# Mutational analysis of a minibinder against pseudouridine synthase

The target is pseudouridine synthase from a Gammaproteobacteria bacterium.

Target sequence: MKTVLIEQITQEINALASALSCQGLWTQATPSAQQLASREPFCIDTMTFEQWLQWVFIPQLSDLLKQPSFNGLPNHSDIHPIADYLLAAYPQDTQAITATIKKIDELLNQFTPTAETNA

Starting binder sequence: MKKIKITKKLRKALEIVLRDRMGNSFNFSIFLLNNPKRSIFKPKLKKLYKKVEEIDAEKIKDPNELLKVVFKIVRKILEQ

Predicted starting complex, target first:
């Protein structure tokens, strides 16, 4: 059911934020408007991967989940391989962060955009 | 010159980068990954691997810096 899936993704977004915070990768330093205006994937030219998660990925996904009809949600998500590659080099224990991103991918891939509700 | 070793994790990341850039860009850079035709994807992926192996590993030690270079390589491959 669409409502259950949204609740699960929201729980994983919160878990992602907590996992980042637990490892000291969640900060109060807001990126500049120029950094956020990056046209590169993951804003890789202007910020770190964890900054992208905190300031771009989490807020944008959260906003999408609030939209009526769920018209803006992706129908295919595959962030985990990038996360797995980048975070493996971190000195922190990033296993929970990477695992949570994998769960978010899996949940998003179950999502059916504009699915009709017969109730 | 020490070449970049394409590990299993790096290989998967390169596949995602190429698929992302072959698909339509969207507000979420990588969320909307289309599966391109295999006959088009495989030759470009092989070219990407070859270009990445030509990178001097002594000049790029940070995975973020490597992916920045990879995005430039992919852009160039797709402009051909």
């Amino acid at each position: 059911m669409k409502t259950v899936l949204i609740e699960q993704i929201t729980q994983e977004i919160n878990a992602l934020a907590s996992a980042l915070s637990c490892q000291g990768l969640w900060t109060q330093a807001t990126p500049s408007a120029q950094q956020l205006a990056s046209r590169e994937p993951f804003c890789i030219d202007t910020m770190t991967f964890e900054q992208w998660l905190q300031w771009v990925f989490i807020p944008q996904l959260s906003d999408l989940l609030k939209q009526p009809s769920f018209n803006g949600l992706p129908n295919h998500s595959d962030i985990h391989p990038i996360a797995d590659y980048l975070l493996a080099a971190y000195p922190q224990d990033t296993q929970a962060i990477t695992a949570t991103i994998k769960k978010i991918d899996e949940l998003l891939n179950q999502f059916t955009p504009t699915a009709e509700t017969n109730a | 010159m020490k070449k970049i070793k394409i590990t299993k994790k790096l290989r998967k990341a390169l596949e995602i980068v190429l698929r992302d850039r072959m698909g339509n860009s969207f507000n979420f850079s990588i969320f909307l990954l289309n599966n391109p035709k295999r006959s088009i994807f495989k030759p470009k992926l092989k070219k990407l691997y070859k270009k990445v192996e030509e990178i001097d590993a002594e000049k790029i030690k940070d995975p973020n810096e490597l992916l920045k270079v990879v995005f430039k390589i992919v852009r160039k491959i797709l402009e051909q």

All structures are computer models, and every effect on binding is predicted from them rather than measured.

## Round 1. Binder positions 30 and 64

The double mutation p.Ile30Leu/p.Asn64Tyr is predicted to be neutral, so the starting binder remains the template, the best design so far. Binder Asn64, in helix 3, only grazes target Ile44 and Leu86. Tyrosine packs against both and Thr48, and hydrogen-bonds to target Tyr90 and the Phe49 backbone. However, binder loop position 30 loses target Phe42, and binder Phe28, Ser29 and Pro63 also shed contacts. The gains and losses may cancel.

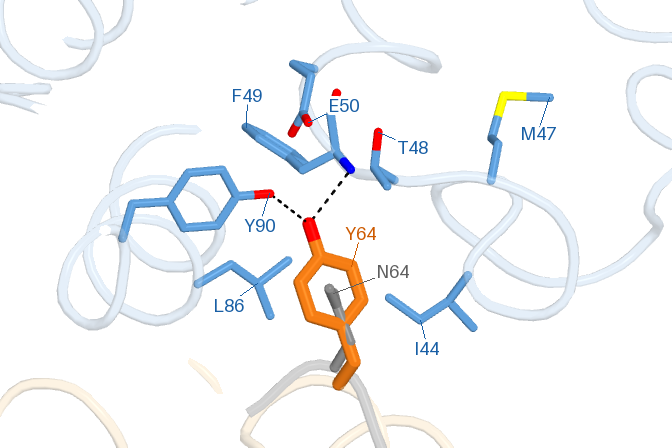
The p.Asn64Tyr site with target Ile44, Thr48, Phe49, Leu86 and Tyr90, showing the old side chain in gray, the new in orange and target residues in blue. Throughout, dashed lines are the polar contacts of just the one model drawn; the text follows the consensus of the predictions, so the two can differ.

## Round 2. Binder position 71

With p.Phe71Leu, predicted binding is stronger, and this variant becomes the template. In helix 3, phenylalanine packs against Pro41 and Ile44 of a target loop, whereas leucine keeps only Pro41. Binder Ser29 also loses its contact with that proline. These losses do not explain the gain, although a smaller hydrophobic side chain may fit more comfortably against the loop.

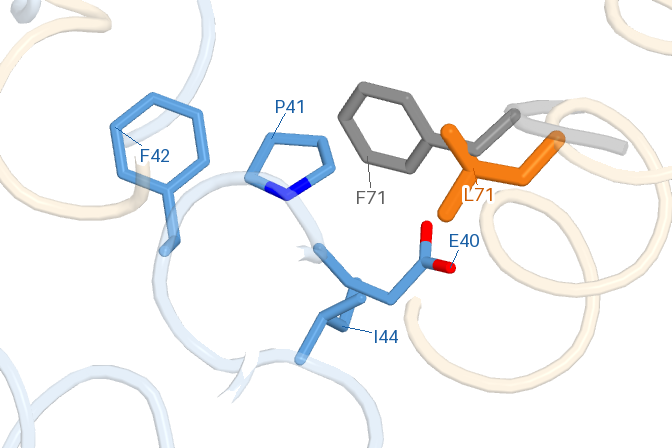
The p.Phe71Leu site beside target Glu40, Pro41, Phe42 and Ile44.

## Round 3. Binder positions 31 and 32

The pair p.Phe31Val/p.Leu32Asp leaves predicted binding essentially unchanged and is not retained. In the template's loop, Phe31 lies against target Leu73 and Ile79, while Leu32 brushes Pro74 and His76. Afterwards, valine only skims target His76 and aspartate has no stable partner. That this costs nothing evident suggests the loop segment contributes little.

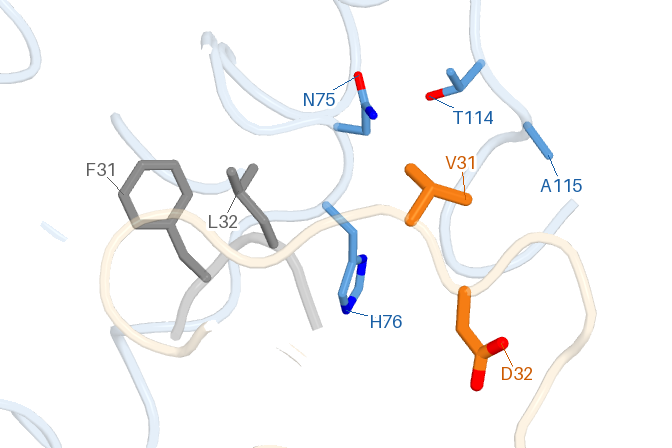
The p.Phe31Val/p.Leu32Asp sites near target Asn75 and His76, with the old binder superimposed on the new pose.

## Round 4. Binder position 29

The mutation p.Ser29Gly is predicted to be neutral, and the template stands. The loop serine has no persistent target contact, and glycine comes only marginally within reach of target Trp52, Phe57 and Ile79. Without a side chain, it offers these hydrophobic residues little to pack against.

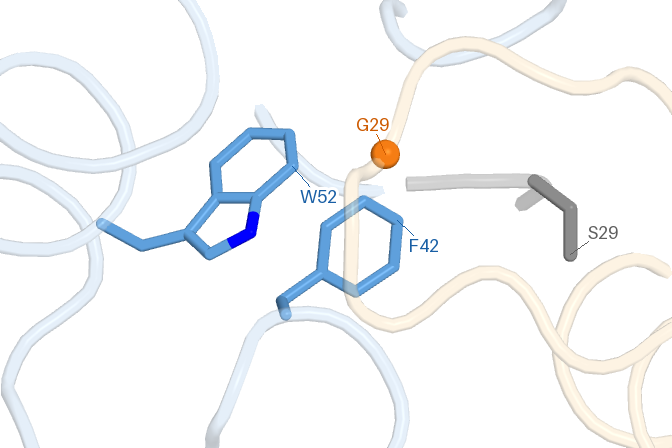
The p.Ser29Gly site near target Phe42 and Trp52, with the old binder overlaid on the new pose.

## Round 5. Binder positions 21 and 25

Predicted binding is weaker for p.Arg21Asn/p.Ser25Phe, which is discarded. Arg21, in helix 1, lightly touches target Arg39, Glu40 and Pro41, and the shorter asparagine does not reliably reach them. Binder loop position 25 has no stable partner as either serine or phenylalanine. Losing a positive charge near target Glu40 could be costly, as could adding an aromatic ring with no target partner, but the two effects cannot be separated.

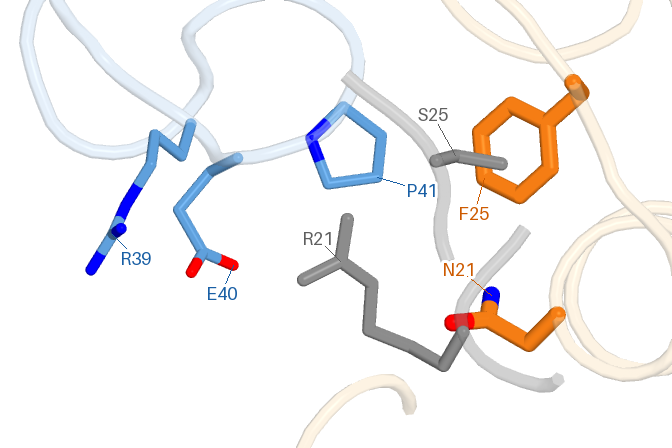
The p.Arg21Asn/p.Ser25Phe sites with target Arg39, Glu40 and Pro41.

## Round 6. Binder position 31

On its own, p.Phe31Val is predicted to be neutral and is not adopted. The phenylalanine's packing against target Leu73 and Ile79 gives way to valine packing against Pro74. Together with round 3, this suggests that the position does not need an aromatic ring.

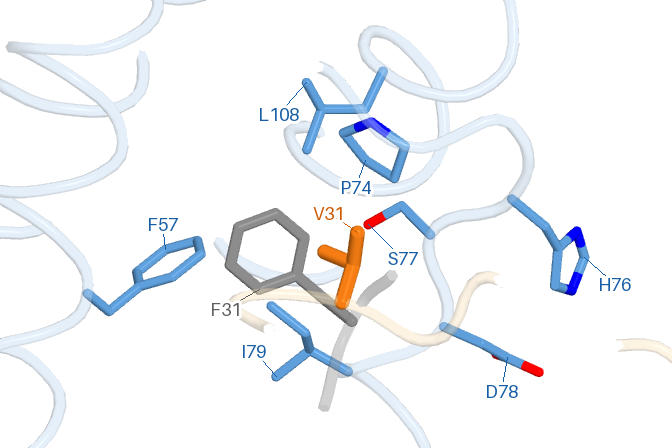
The p.Phe31Val site among target Phe57, Pro74, His76, Ile79 and Leu108.

## Round 7. Binder positions 16 and 33

The combination p.Ile16Ala/p.Leu33Pro makes no clear difference to predicted binding, so the template is kept. In helix 1, alanine preserves the isoleucine's contacts with target Pro81 and Ile82 but loses Asp78. In the binder loop, Pro33 forms a backbone hydrogen bond to target Asn75, which leucine only grazes. Binder Asn27 also gains a hydrogen bond to the target Ser38 backbone. Position 16 seems to tolerate a smaller residue, though the new bonds could mask a cost.

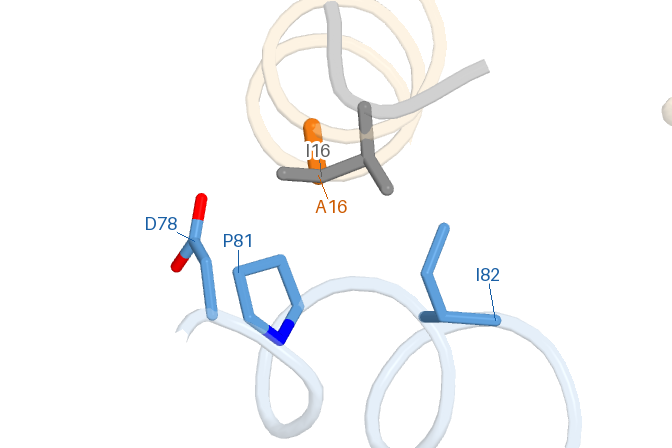
The p.Ile16Ala site facing target Asp78, Pro81 and Ile82.

## Round 8. Binder positions 9 and 32

A neutral effect is predicted for p.Lys9Arg/p.Leu32Gly, and neither mutation is carried forward. Arginine in helix 1 maintains the lysine's salt bridge to target Asp84 and adds packing against Tyr85 and Ala88. Binder Gly32, like the leucine before it, only skims the target loop around Pro74, while binder Ile30 gains contact with that proline. Either positive residue appears adequate opposite target Asp84.

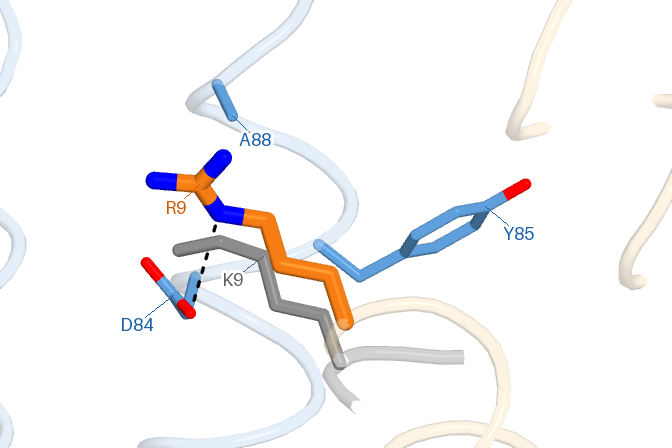
The p.Lys9Arg site with target Asp84, Tyr85 and Ala88.

## Round 9. Binder positions 63 and 71

The pair p.Pro63Ser/p.Leu71Gln is predicted to be strongly deleterious and is rejected. Both mutations put polar residues into helix 3. Pro63 packs against target Tyr85 and Ala89, whereas serine meets Tyr85 and Leu86. Gln71 gives up the leucine's packing on target Pro41 and only brushes Glu40 and Ile44. Between them, binder Leu67 loses target Ile44.

A new salt bridge from binder Arg21 to target Glu40 does not make up the difference. Disruption of a hydrophobic face is the likely cause, although neither mutation is tested alone.

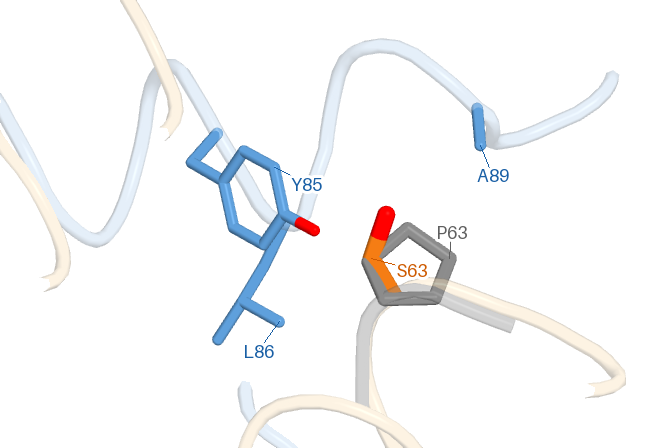
The p.Pro63Ser site beside target Tyr85, Leu86 and Ala89.

## Round 10. Binder position 10

With p.Leu10Pro, predicted binding is much weaker, and the template is unchanged. Leu10 packs against target Tyr85 from helix 1, but the proline variant cannot be placed on the target with confidence, so its contacts are unknown. Proline lacks the amide hydrogen needed for helical hydrogen bonding, and may distort the helix as well as remove the leucine's packing.

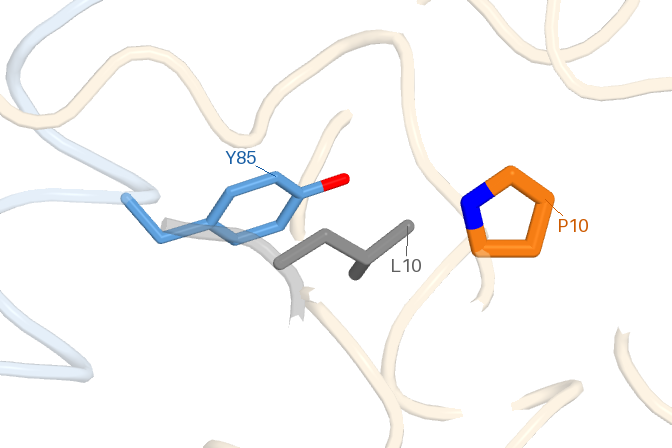
The p.Leu10Pro site near target Tyr85, with the variant superimposed on the earlier design's pose.

## Round 11. Binder positions 10 and 31

The variant p.Leu10Tyr/p.Phe31His is predicted to be highly deleterious and is set aside. In the template, Leu10 contacts target Tyr85, and Phe31 contacts target Leu73 and Ile79. The variant yields no reliable binding mode. Since position 31 tolerates valine and position 10 is also sensitive to proline, suspicion falls on the bulky tyrosine, which may not fit where leucine does. A penalty from the more polar histidine cannot be excluded.

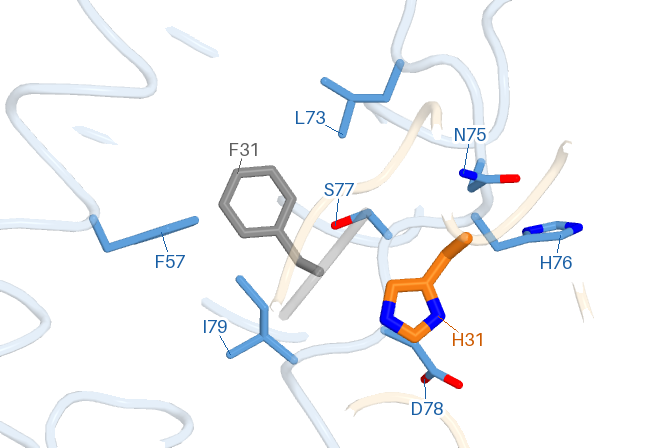
The p.Phe31His site near target Phe57, Leu73 and Ile79, with the variant overlaid on the earlier design's pose.

## Round 12. Binder positions 16 and 17

The pair p.Ile16Val/p.Val17Leu is predicted to be beneficial and joins Leu71 in the new template. In helix 1, Val16 retains the isoleucine's packing against target Asp78, Pro81 and Ile82. Val17 only grazes target Ile82, whereas the longer leucine packs against both Ile82 and Pro41, linking a target helix and loop through hydrophobic contact.

Binder Leu33 also gains a backbone hydrogen bond to target Asn75, and binder Asn64 settles against target Ile44. The reach of Leu17 is a plausible explanation, but its contribution is not isolated from that of Val16.

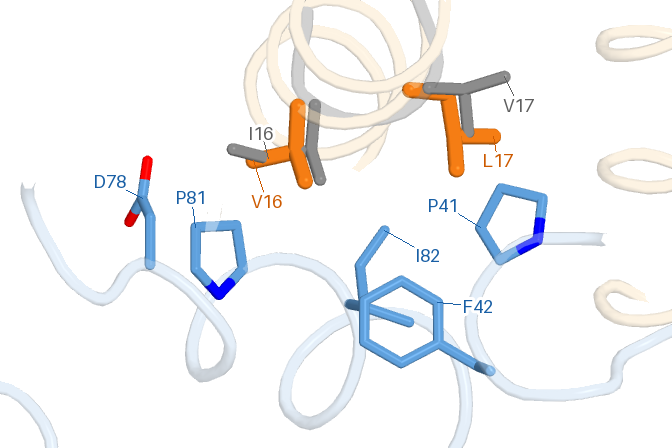
The p.Ile16Val/p.Val17Leu sites with target Pro41, Asp78, Pro81 and Ile82.

## Round 13. Binder positions 26 and 29

Predicted binding holds level with p.Phe26Asn/p.Ser29Gly, and the template stays. Neither original loop residue has a stable target contact, and afterwards Asn26 merely brushes target Pro41. Binder Asn27 gains hydrogen bonds to the backbone of target Leu36 and Ser38 and packs against Cys43, while binder Ile30 loses target Gln60. The loop appears to exchange partners without net advantage.

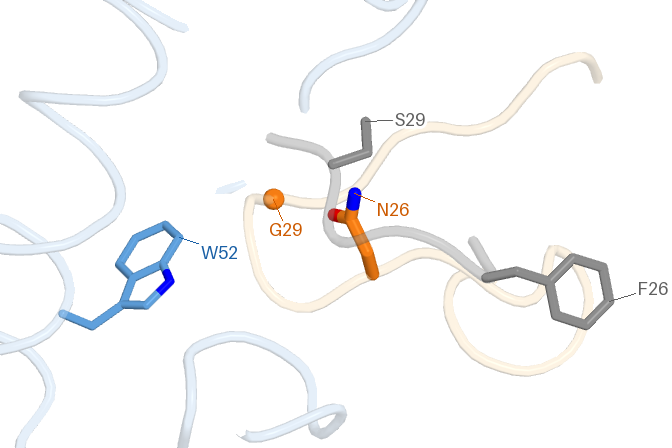
The p.Phe26Asn/p.Ser29Gly sites near target Trp52, with the old binder superimposed on the new pose.

## Round 14. Binder positions 20 and 28

The mutations p.Asp20Met/p.Phe28Leu are together predicted to be neutral and are not kept. Methionine in helix 1 extends the aspartate's contact with target Pro41 to Phe42, while loop residue 28 packs against target Gln60 in either form. Binder Arg21 gains a salt bridge to target Glu40, binder Leu33 meets target His76, and binder Ile30 trades target Gln60 for Trp52. The contacts do not explain why the added hydrophobic packing brings no benefit.

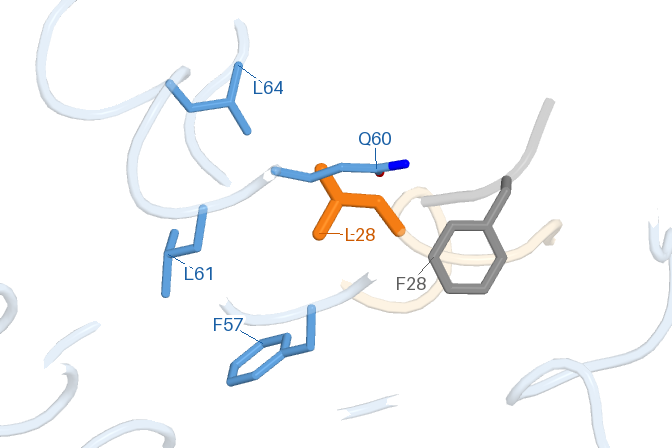
The p.Phe28Leu site near target Phe57, Gln60, Leu61 and Leu64, with the old binder overlaid on the new pose.

## Round 15. Binder position 64

For p.Asn64Lys the predicted effect is neutral, leaving the template in place. Lysine keeps the asparagine's packing against target Ile44 and reaches the Met47 backbone with a hydrogen bond. In the binder loop, Ile30 loses target Phe57 and Phe31 loses target Leu73. As in round 1, extra bonding from this helix 3 position coincides with losses elsewhere, which may offset it.

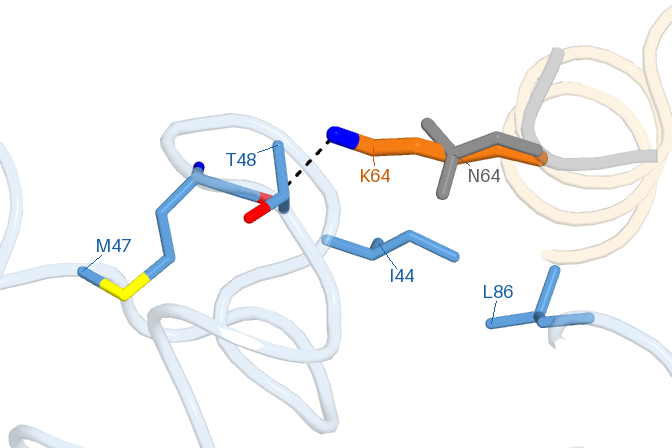
The p.Asn64Lys site with target Ile44, Met47, Thr48 and Leu86.

## Round 16. Binder position 33

The mutation p.Leu33Tyr has no appreciable effect on predicted binding and is dropped. The leucine's backbone hydrogen bond to target Asn75 disappears, and tyrosine only grazes Pro74 and Asn75. That loop bond therefore seems dispensable, and the larger ring finds no close packing.

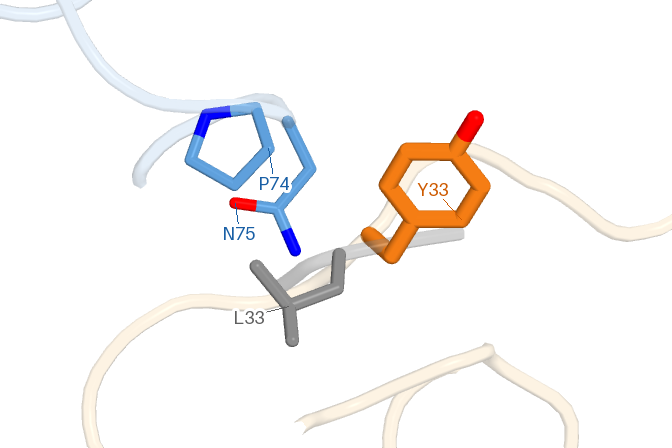
The p.Leu33Tyr site beside target Pro74 and Asn75.

## Round 17. Binder positions 31 and 68

Predicted binding is neither stronger nor weaker with p.Phe31Val/p.Lys68Arg, so the template is retained. Here binder Phe31 contacts target Leu64, Leu73, Ser77 and Leu108, of which valine keeps only Leu73. In helix 3, Arg68 preserves the lysine's packing against target Ile44 and adds a hydrogen bond to its backbone. Binder Ile30 loses target Gln60, and binder Asn64 loses target Ile44. The new bond may compensate, but valine's tolerance in rounds 3 and 6 suggests there is little to make up.

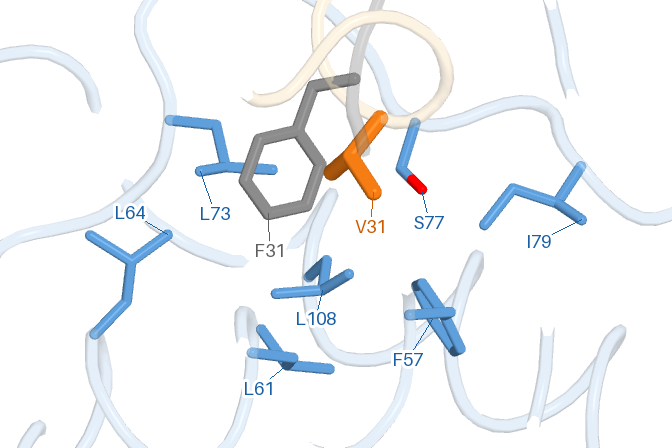
The p.Phe31Val site among target Leu64, Leu73, Ser77 and Leu108.

## The final design and what the target favors

The best design overall is p.Ile16Val/p.Val17Leu/p.Phe71Leu, combining rounds 2 and 12. Its predicted binding is much stronger than that of the starting binder, and its interface is modelled with confidence.

Final binder sequence: MKKIKITKKLRKALEVLLRDRMGNSFNFSIFLLNNPKRSIFKPKLKKLYKKVEEIDAEKIKDPNELLKVVLKIVRKILEQ

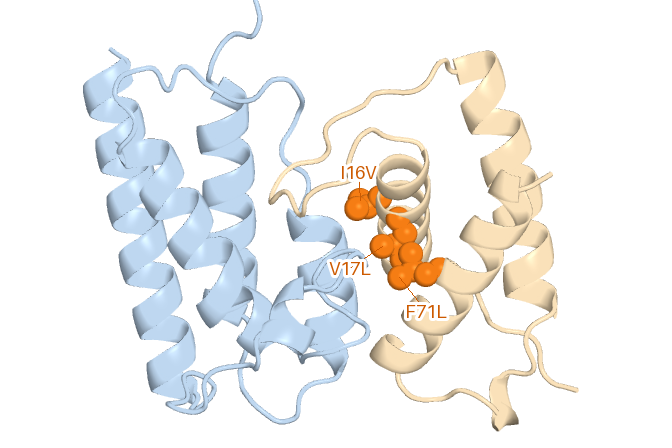
The final complex, with the target in pale blue, the binder in pale orange and side chains that differ from the start as orange spheres.

The predictions favor a hydrophobic face, formed by binder helices 1 and 3, that covers two target regions. Against the target helix bearing Pro81, Ile82, Tyr85 and Leu86, they favor binder Leu10, Ala13, a modest aliphatic residue such as Val16, and Pro63. Against the target loop bearing Pro41 and Ile44, they favor leucine over phenylalanine at binder position 71. Binder Leu17 and Leu67 each span both regions.

Positive side chains complement the target's acidic residues: lysine or arginine at binder position 9 pairs with Asp84, Arg19 with Asp78, and Arg75 with Glu40. Binder Arg21, which hydrogen-bonds to the target Arg39 backbone, also seems worth keeping. Ala13, Arg19, Leu67 and Arg75 are never mutated, so their roles rest on modelled contacts alone.

The predictions disfavor proline at binder position 10 and, on the evidence of paired mutations only, tyrosine at 10, polar residues at 63 and 71, and asparagine at 21 with phenylalanine at 25. Binder loop positions 26 to 33 accept many substitutions without predicted gain, and extra hydrogen bonds from positions 64 and 68 bring no evident advantage. What the models favor most is well-fitted aliphatic packing around target Pro41, Ile82 and Tyr85.